# Fitting an antibody to a VRR-NUC domain

How can a binder cover exposed hydrocarbon while satisfying the charges beside it? This site on a VRR-NUC domain-containing protein from Microbacteriaceae mixes leucines and valines with basic and acidic side chains, which are costly to strip of water.

Target: MSMGKPENYVESYLYSRVRASGGLCLKFMSSISGVPDRIVILAGRTVFVETKALGKKPRKLQLVRFNEMRVAGADVRVIDSRELVEELISELLASSSGSSTLRAVA

Starting antibody Fv: VH: QVQLQESGAGLVKPSETLSLTCGVAGGSIRRGYSSWIRQPPGKGLEWIGEIHASGITNYNPSLKSRVTISVDTSKSQFSLKLSSVTAADTAVYYCARSDFWTPGFGTFPYWGQGTLVTVSS VL: DIQMTQSPSILSASVGDRVTITCRASQSIDIVLAWYQQKPGKAPTLVIYDGTNLQSGVPSRFSGTESGTEFTLTISSLQPDDFATYYCQQYDDDPITFGQGTKLEIK

Co-folded model of the target and the binder:
């Protein structure tokens, strides 16, 4: 019996909450090690998300990879709790209120 | 505009416990690790330890027997207690944060202003 | 513990000079090294992370290099605002450790 909160505890919550908010939470797969677990598309934003068990730090290879992605222009976040999932969703929904009108397709 | 602010007594008697609190504003205490770092006057920096919002701690082995770091997420605060102080513990004490959502996790992009704590016989 | 040894301890220089500060790790730390600037009475400020990357807002005259266990901070054309004490920090392994510092003084 596990006494801790495993990584899938956070990942499944992220998936459910993103979907409930009208977004997509896609599995990101790569042959290259160290990439984030998920691509979150919500409210016109795209964010790569690495989920971790509570208090678990990303490995050094992951941190280097995430920074490479950020330099290339990606938004990369590490989330190790359900509370941080709520913070992310709140940020994404709040930031879209002023910008989504410019995305109308002719 | 994450802002950190240390508070606590600036004078502590030898053998007593040094106690400081750091308030975190403009950011989330849950987005990484919160640290205490000290600097004796005219000397270099020493990492004391860190805490995660869950309560998980890592302490510098040189101080581990005397250090307790705690967190109160509802108040967005974390604290330091250093027991059995001597004159060697006189230093400027900083709170600092390492953030999961910014590059260079493990570095300290956010620091408090620092507070001098003097251990006086 | 990973020890970080900085050199020189004190560096005297003039505005416009190119200066280089060195930090040596007691073992390989990959690229996981940062540089900080500290002015008297102030907290340190992050200058370089991951060996070579400039922190946001840091002037391009600052640069970092790595070669095995040896890391450098270079200021290509020294400005009055750059006179300060500089510290390196490794974050490869616990405990986090800092170099002893290099004081950069006006000549």
């Amino acid at each position: 019996m596990s006494m801790g909160k495993p990584e899938n505890y956070v990942e499944s919550y992220l998936y459910s909450r993103v979907r409930a908010s009208g977004g997509l939470c896609l599995k990101f797969m790569s042959s290259i090690s160290g990439v984030p677990d998920r691509i979150v598309i919500l409210a016109g934003r795209t964010v790569f998300v690495e989920t971790k068990a509570l208090g678990k730090k990303p490995r050094k290879l992951q941190l280097v990879r995430f920074n490479e992605m950020r330099v290339a222009g990606a938004d990369v976040r590490v989330i190790d709790s359900r509370e941080l999932v709520e913070e992310l969703i709140s940020e994404l929904l709040a930031s879209s209120s002023g910008s989504s009108t410019l995305r109308a397709v002719a | 505009q994450v802002q950190l602010q240390e508070s606590g007594a600036g004078l502590v008697k030898p053998s007593e416990t040094l106690s400081l609190t750091c308030g975190v504003a403009g950011g989330s205490i849950r987005r990484g690790y919160s640290s205490w770092i000290r600097q004796p006057p005219g000397k270099g920096l020493e990492w004391i330890g860190e805490i995660h919002a869950s309560g998980i701690t890592n302490y510098n082995p040189s101080l581990k027997s005397r250090v307790t770091i705690s967190v109160d997420t509802s108040k967005s605060q974390f604290s330091l207690k250093l027991s059995s102080v001597t004159a060697a513990d006189t230093a400027v004490y900083y709170c600092a944060r390492s953030d999961f959502w910014t590059p260079g996790f493990g570095t300290f992009p956010y620091w408090g202003q620092g507070t001098l704590v003097t251990v006086s016989s | 513990d990973i020890q970080m040894t900085q050199s020189p301890s004190i560096l005297s220089a003039s505005v416009g000079d190119r200066v280089t500060i060195t930090c040596r790790a007691s073992q390989s730390i990959d690229i996981v090294l940062a540089w900080y600037q500290q002015k008297p009475g102030k907290a340190p400020t992050l200058v370089i992370y991951d060996g070579t990357n400039l922190q946001s807002g840091v002037p391009s005259r600052f640069s970092g290099t790595e070669s095995g266990t040896e890391f450098t901070l270079t200021i290509s054309s020294l400005q009055p605002d750059d006179f300060a004490t500089y510290y390196c920090q490794q974050y490869d392994d616990d405990p986090i450790t800092f170099g002893q510092g290099t004081k950069l003084e006006i000549k």

All structures and binding effects here come from computation, not experiment. HC and LC mark the binder's heavy and light chains, each numbered sequentially. Every variant is compared with the parent, the best design so far.

## HC Trp101Leu

Does HC Trp101Leu bind better or worse than the parent?

Prediction: Far worse.

HC Trp101 lies against target Arg77, Glu87 and Leu88 and hydrogen-bonds to the backbone of target Val78. Leucine is smaller and has no side-chain donor, which may explain why the variant cannot be placed reliably.

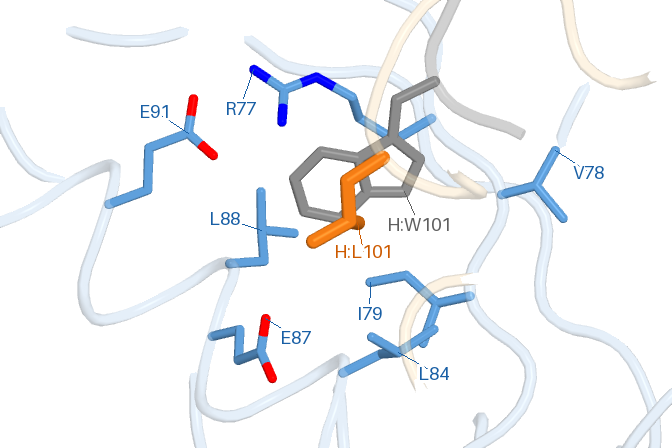
HC Trp101Leu, old side chain gray and new orange, with target Arg77, Val78 and Leu88 in blue. The close-ups each come from a single predicted structure, whose polar contacts are dashed; the text follows the consensus of the predictions, so the two can differ.

## HC Trp101Phe

Good or bad for binding: HC Trp101Phe?

Prediction: Very bad.

Again, no dependable binding geometry emerges. An aromatic ring alone seems insufficient, suggesting that tryptophan's breadth, its ring NH or both matter.

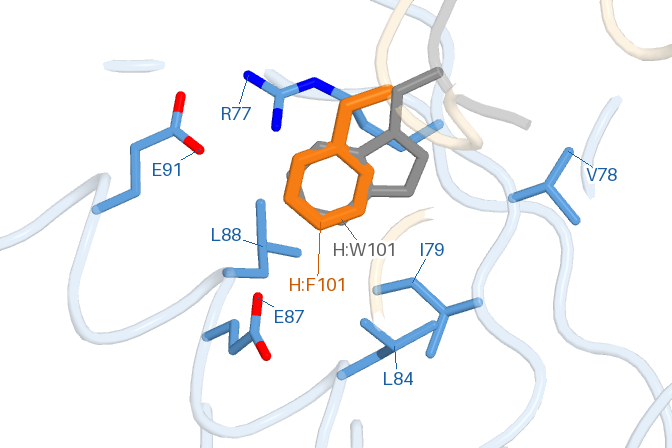
HC Trp101Phe with target Arg77, Val78 and Leu88.

## HC Phe100Tyr

Is HC Phe100Tyr likely to harm binding?

Prediction: No, it is likely beneficial.

The ring still rests on target Val78 and Asp80 and now hydrogen-bonds to Asp80. That bond plausibly outweighs losing the ring's contact with target Pro58 and LC Tyr49's bond to target Asn67. This variant becomes the parent.

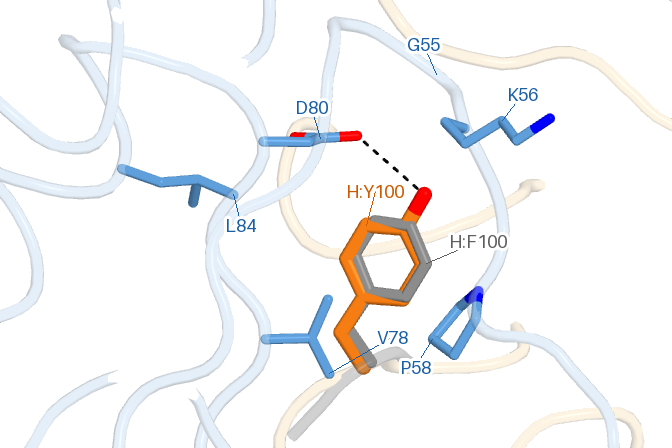
HC Phe100Tyr with target Pro58, Val78 and Asp80.

## HC Tyr33Leu and HC Phe105Tyr

Do HC Tyr33Leu and HC Phe105Tyr loosen the binder's hold?

Prediction: Yes, greatly.

HC Leu33 still touches target Lys57 but loses tyrosine's hydrogen bond to the target Gly55 backbone. HC Tyr105 adds contact with target Pro58, while HC Arg31 loses its salt bridge to target Glu87. The polar losses may dominate, though neither substitution is isolated.

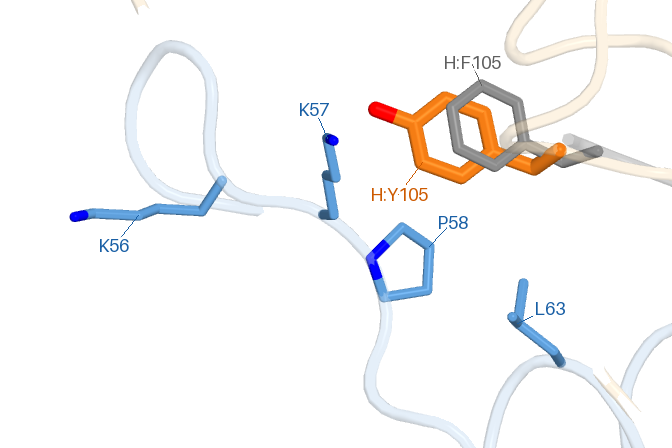
HC Phe105Tyr with target Lys57, Pro58 and Leu63.

## HC Glu50Gly and HC Ile56Glu

Would HC Glu50Gly with HC Ile56Glu mature affinity?

Prediction: No, affinity erodes sharply.

Glycine removes the carboxylate that pairs with target Lys57, and glutamate puts charge where isoleucine grazes target Leu54 and Gly55. Either could hurt, but the modelled complex is too uncertain to interpret.

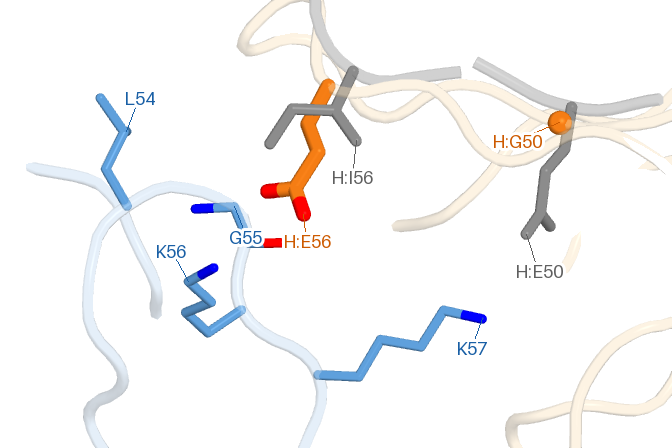
HC Glu50Gly and HC Ile56Glu with target Leu54, Gly55 and Lys57.

## HC Thr102His

Does the HC Thr102His variant bind the target more or less tightly than the parent does?

Prediction: Less tightly; binding drops.

Both side chains only brush target Arg70. The cost may be indirect: HC Tyr100 loses its backbone hydrogen bond to that arginine, and HC Arg31 its salt bridge to target Glu87.

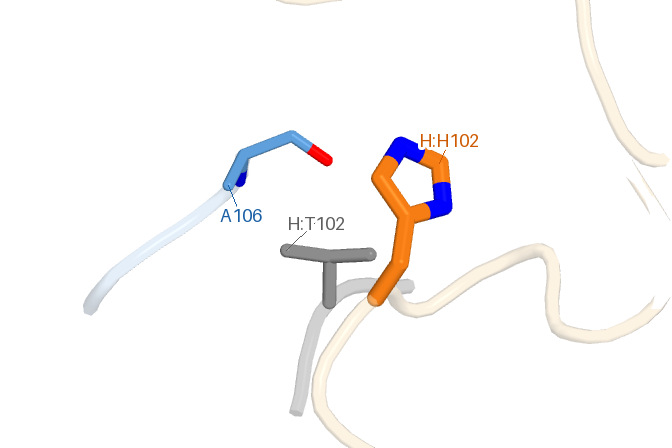
HC Thr102His with target Ala106.

## HC Tyr33Gly and LC Asp92Glu

Is HC Tyr33Gly with LC Asp92Glu good or bad for binding?

Prediction: Very bad.

Glycine deletes the side chain that meets target Gly55 and Lys57, while glutamate lengthens one already salt-bridged to target Lys60. Without a trustworthy structure for this pair, the cause stays open.

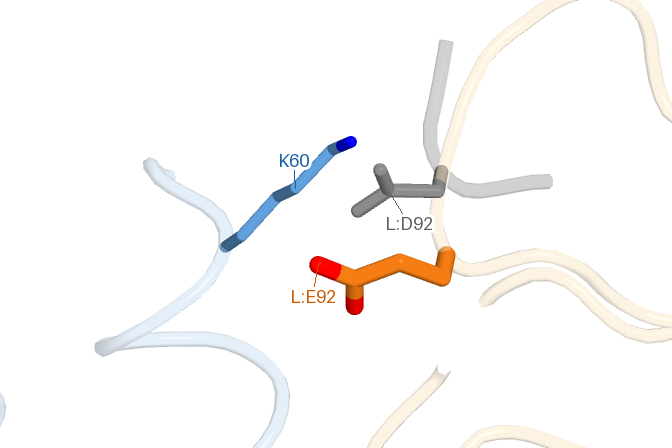
LC Asp92Glu with target Lys60.

## HC Pro103Gln

Is HC Pro103Gln likely to be harmful?

Prediction: No, likely neutral.

Glutamine touches target Arg70 more lightly than proline does, and HC Tyr100 loses its contacts with target Asp80. LC Tyr49 settles against target Asn67, perhaps compensating. The parent keeps proline.

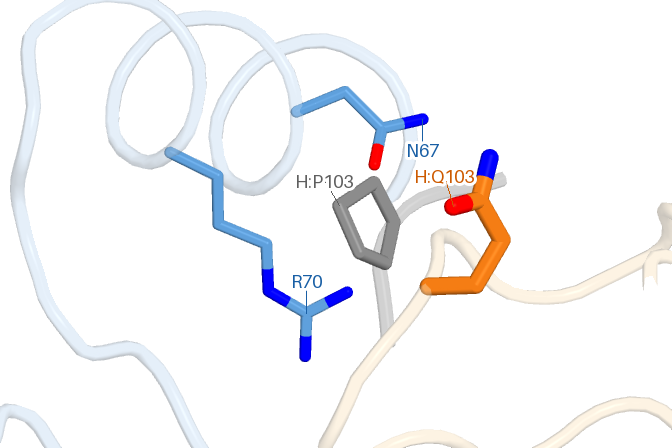
HC Pro103Gln with target Asn67 and Arg70.

## HC Asn58Gln and LC Asp50Arg

Do HC Asn58Gln and LC Asp50Arg weaken the hold?

Prediction: Yes, the hold is reduced.

HC Gln58 gives up a glancing contact with target Lys57. LC Arg50 lies against target Val64 and Asn67 but lacks aspartate's hydrogen bond to the latter. A bulky cation may fit poorly here, although either substitution could be responsible.

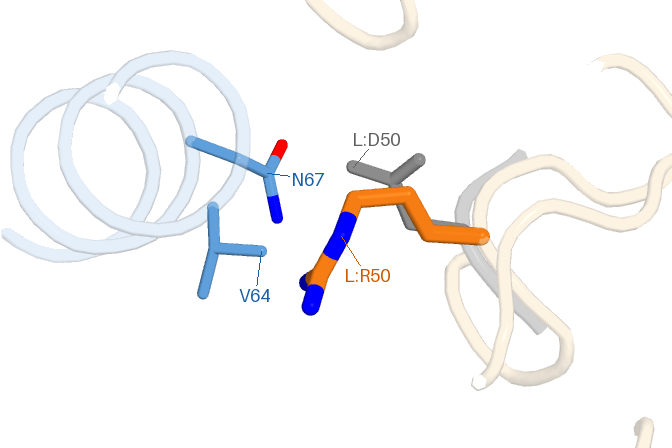
LC Asp50Arg with target Val64 and Asn67.

## LC Asp50Ser

Would LC Asp50Ser count as affinity-maturing?

Prediction: Yes, it matures affinity.

Serine hardly reaches target Asn67, and LC Asn53 takes over the hydrogen bond. HC Tyr100 also gains contact with target Leu84. A small, neutral residue may let its neighbours fit better. The parent now includes this serine.

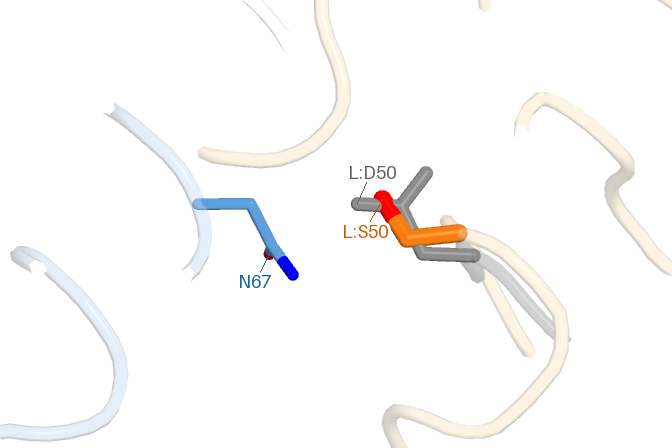
LC Asp50Ser with target Asn67.

## HC Asn58Glu and HC Tyr100Phe

Does the variant with HC Asn58Glu and HC Tyr100Phe bind better or worse than the parent?

Prediction: Worse.

HC Glu58 finds no stable partner. HC Phe100 keeps the ring's packing but loses the hydrogen bonds to target Asp80 and Arg70. The decline, despite a new salt bridge from LC Asp94 to target Lys57, fits the earlier preference for tyrosine, though glutamate may contribute.

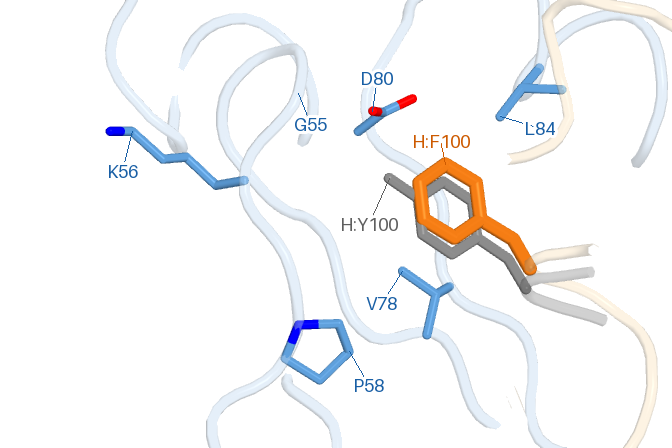
HC Tyr100Phe with target Val78, Asp80 and Leu84.

## HC Ser98Asn and HC Trp101Asp

Good or bad for binding: HC Ser98Asn with HC Trp101Asp?

Prediction: Very bad.

HC position 98 makes no lasting target contact either way. HC Asp101 retains contact with target Arg77 and a bond to the Val78 backbone, but leaves target Ile79, Glu87 and Leu88. Its loop neighbours also lose contacts with target Arg70. Lost packing is a plausible cause.

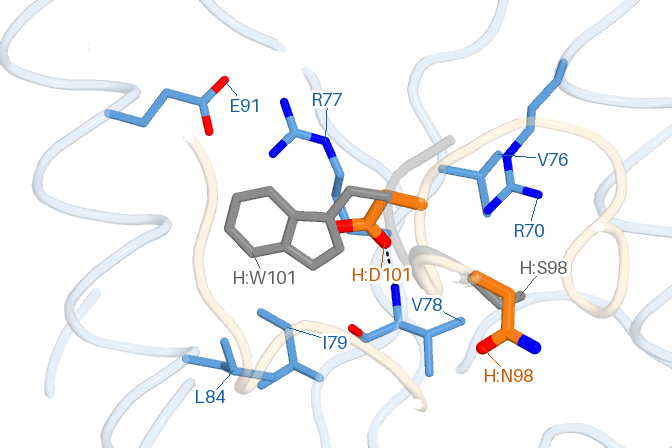
HC Ser98Asn and HC Trp101Asp with target Arg70, Arg77, Val78 and Ile79.

## HC Trp101Asp and LC Ser50Arg

Are HC Trp101Asp and LC Ser50Arg together likely to harm binding?

Prediction: Yes, likely harmful.

This time HC Asp101 forms a salt bridge with target Arg70, and LC Arg50 reaches target Val64. These gains apparently cannot replace tryptophan's broad packing and the contacts that HC Arg31 and Tyr100 lose with target Leu84.

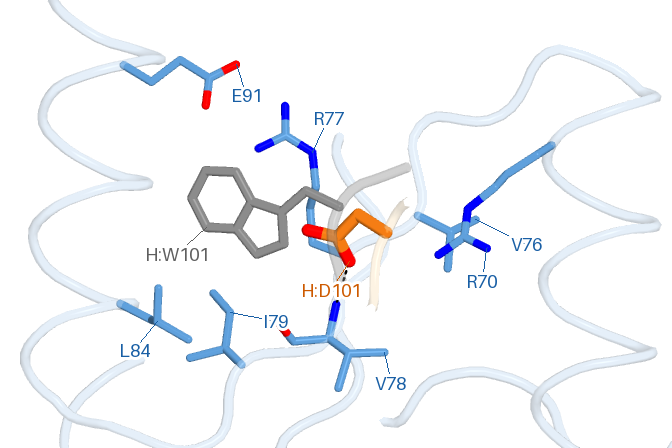
HC Trp101Asp with target Arg70, Arg77 and Val78.

## HC Ser54Arg

Does HC Ser54Arg reduce the binder's grip?

Prediction: Yes, severely.

Arginine keeps serine's contact with target Leu54 and adds a salt bridge to target Glu83, while HC Arg30 leaves target Leu84. These contacts do not explain so large a drop.

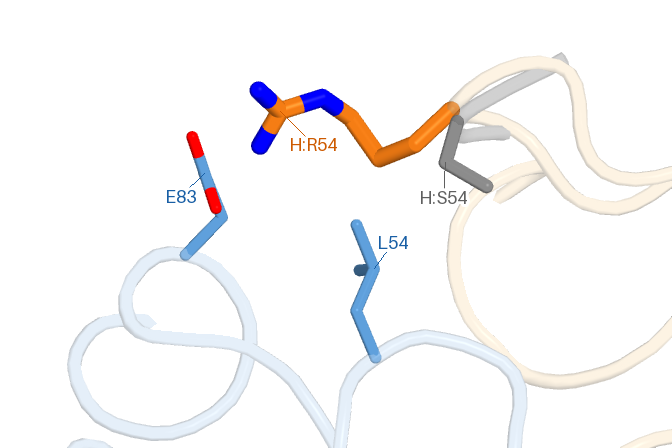
HC Ser54Arg with target Leu54 and Glu83.

## HC Arg31Ile

Is HC Arg31Ile an affinity-maturing substitution?

Prediction: No, affinity falls steeply.

Arginine lies along target Leu84 and pairs with target Glu87, whereas isoleucine only skims both. HC Tyr100 also parts from that leucine, and LC Asn53 loses its bond to target Asn67. A branched, nonpolar side chain may fit this partly charged helix poorly.

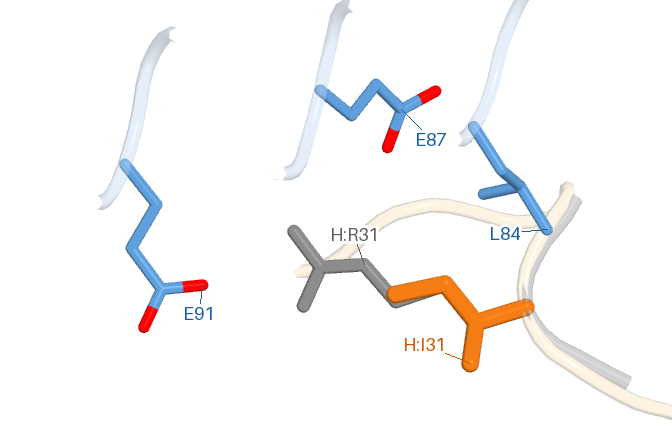
HC Arg31Ile with target Leu84 and Glu87.

## HC Tyr33Phe and LC Tyr49Trp

Does a variant with HC Tyr33Phe and LC Tyr49Trp bind better or worse?

Prediction: Worse; binding drops.

HC Phe33 rests on target Gly55 and Lys57 but has no hydroxyl to bond to the glycine's backbone. LC Trp49 makes fuller contact with target Asn67. The missing bond is a reasonable suspect, though its effect is not isolated.

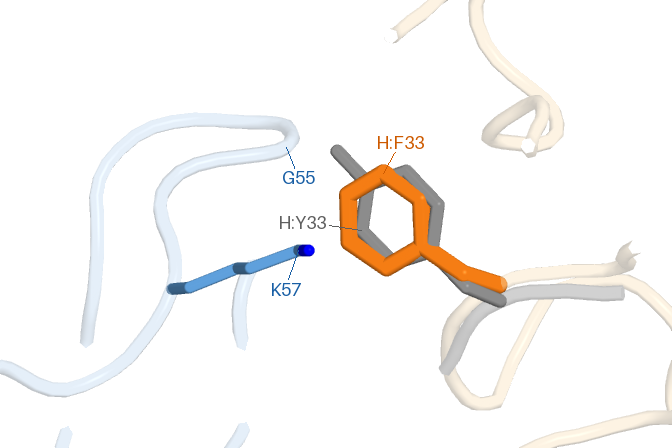
HC Tyr33Phe with target Gly55 and Lys57.

## HC Arg30Asn and HC Arg31Asn

Are HC Arg30Asn and HC Arg31Asn together good or bad for binding?

Prediction: Good.

HC Asn30 trades packing against target Glu83 and Leu84 for a hydrogen bond to target Glu87. HC Asn31 loses the salt bridge but stays against target Leu84, which HC Trp101 now also reaches. Positive charge thus seems dispensable if the packing survives and the glutamate gains another partner. Both substitutions are kept.

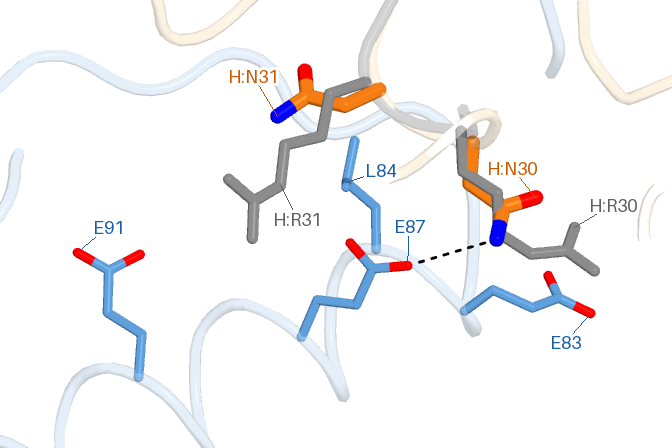
HC Arg30Asn and HC Arg31Asn with target Glu83, Leu84 and Glu87.

## What this target wants

The best design combines HC Arg30Asn, Arg31Asn and Phe100Tyr with LC Asp50Ser. It is predicted to bind far better than the starting antibody, with a confidently modelled interface.

Final design: VH: QVQLQESGAGLVKPSETLSLTCGVAGGSINNGYSSWIRQPPGKGLEWIGEIHASGITNYNPSLKSRVTISVDTSKSQFSLKLSSVTAADTAVYYCARSDYWTPGFGTFPYWGQGTLVTVSS VL: DIQMTQSPSILSASVGDRVTITCRASQSIDIVLAWYQQKPGKAPTLVIYSGTNLQSGVPSRFSGTESGTEFTLTISSLQPDDFATYYCQQYDDDPITFGQGTKLEIK

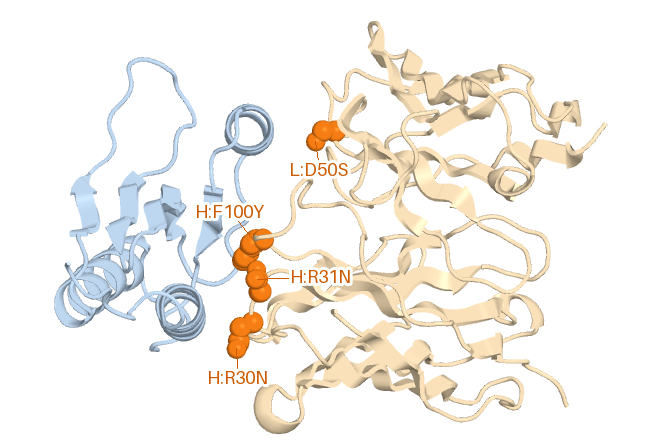
The final complex, target pale blue and binder pale orange, with side chains that differ from the start as orange spheres.

The predictions favor an aromatic core in the third heavy-chain binding loop. HC Trp101 spreads over target Arg77, Ile79, Leu84, Glu87 and Leu88 and bonds to the Val78 backbone, while HC Tyr100 combines packing with a hydrogen bond to target Asp80.

Around that core, they favor the asparagine pair at HC 30 and 31, facing target Leu84 and Glu87, and a small serine at LC 50 near target Asn67. They also support keeping HC Tyr33 for the target Gly55 backbone and HC Glu50 for target Lys57, though that evidence comes from paired substitutions.

They disfavor replacing HC Trp101, adding bulk at HC 54 or 102, placing isoleucine at HC 31 and, less certainly, placing arginine at LC 50. An added salt bridge is not enough by itself to improve predicted binding.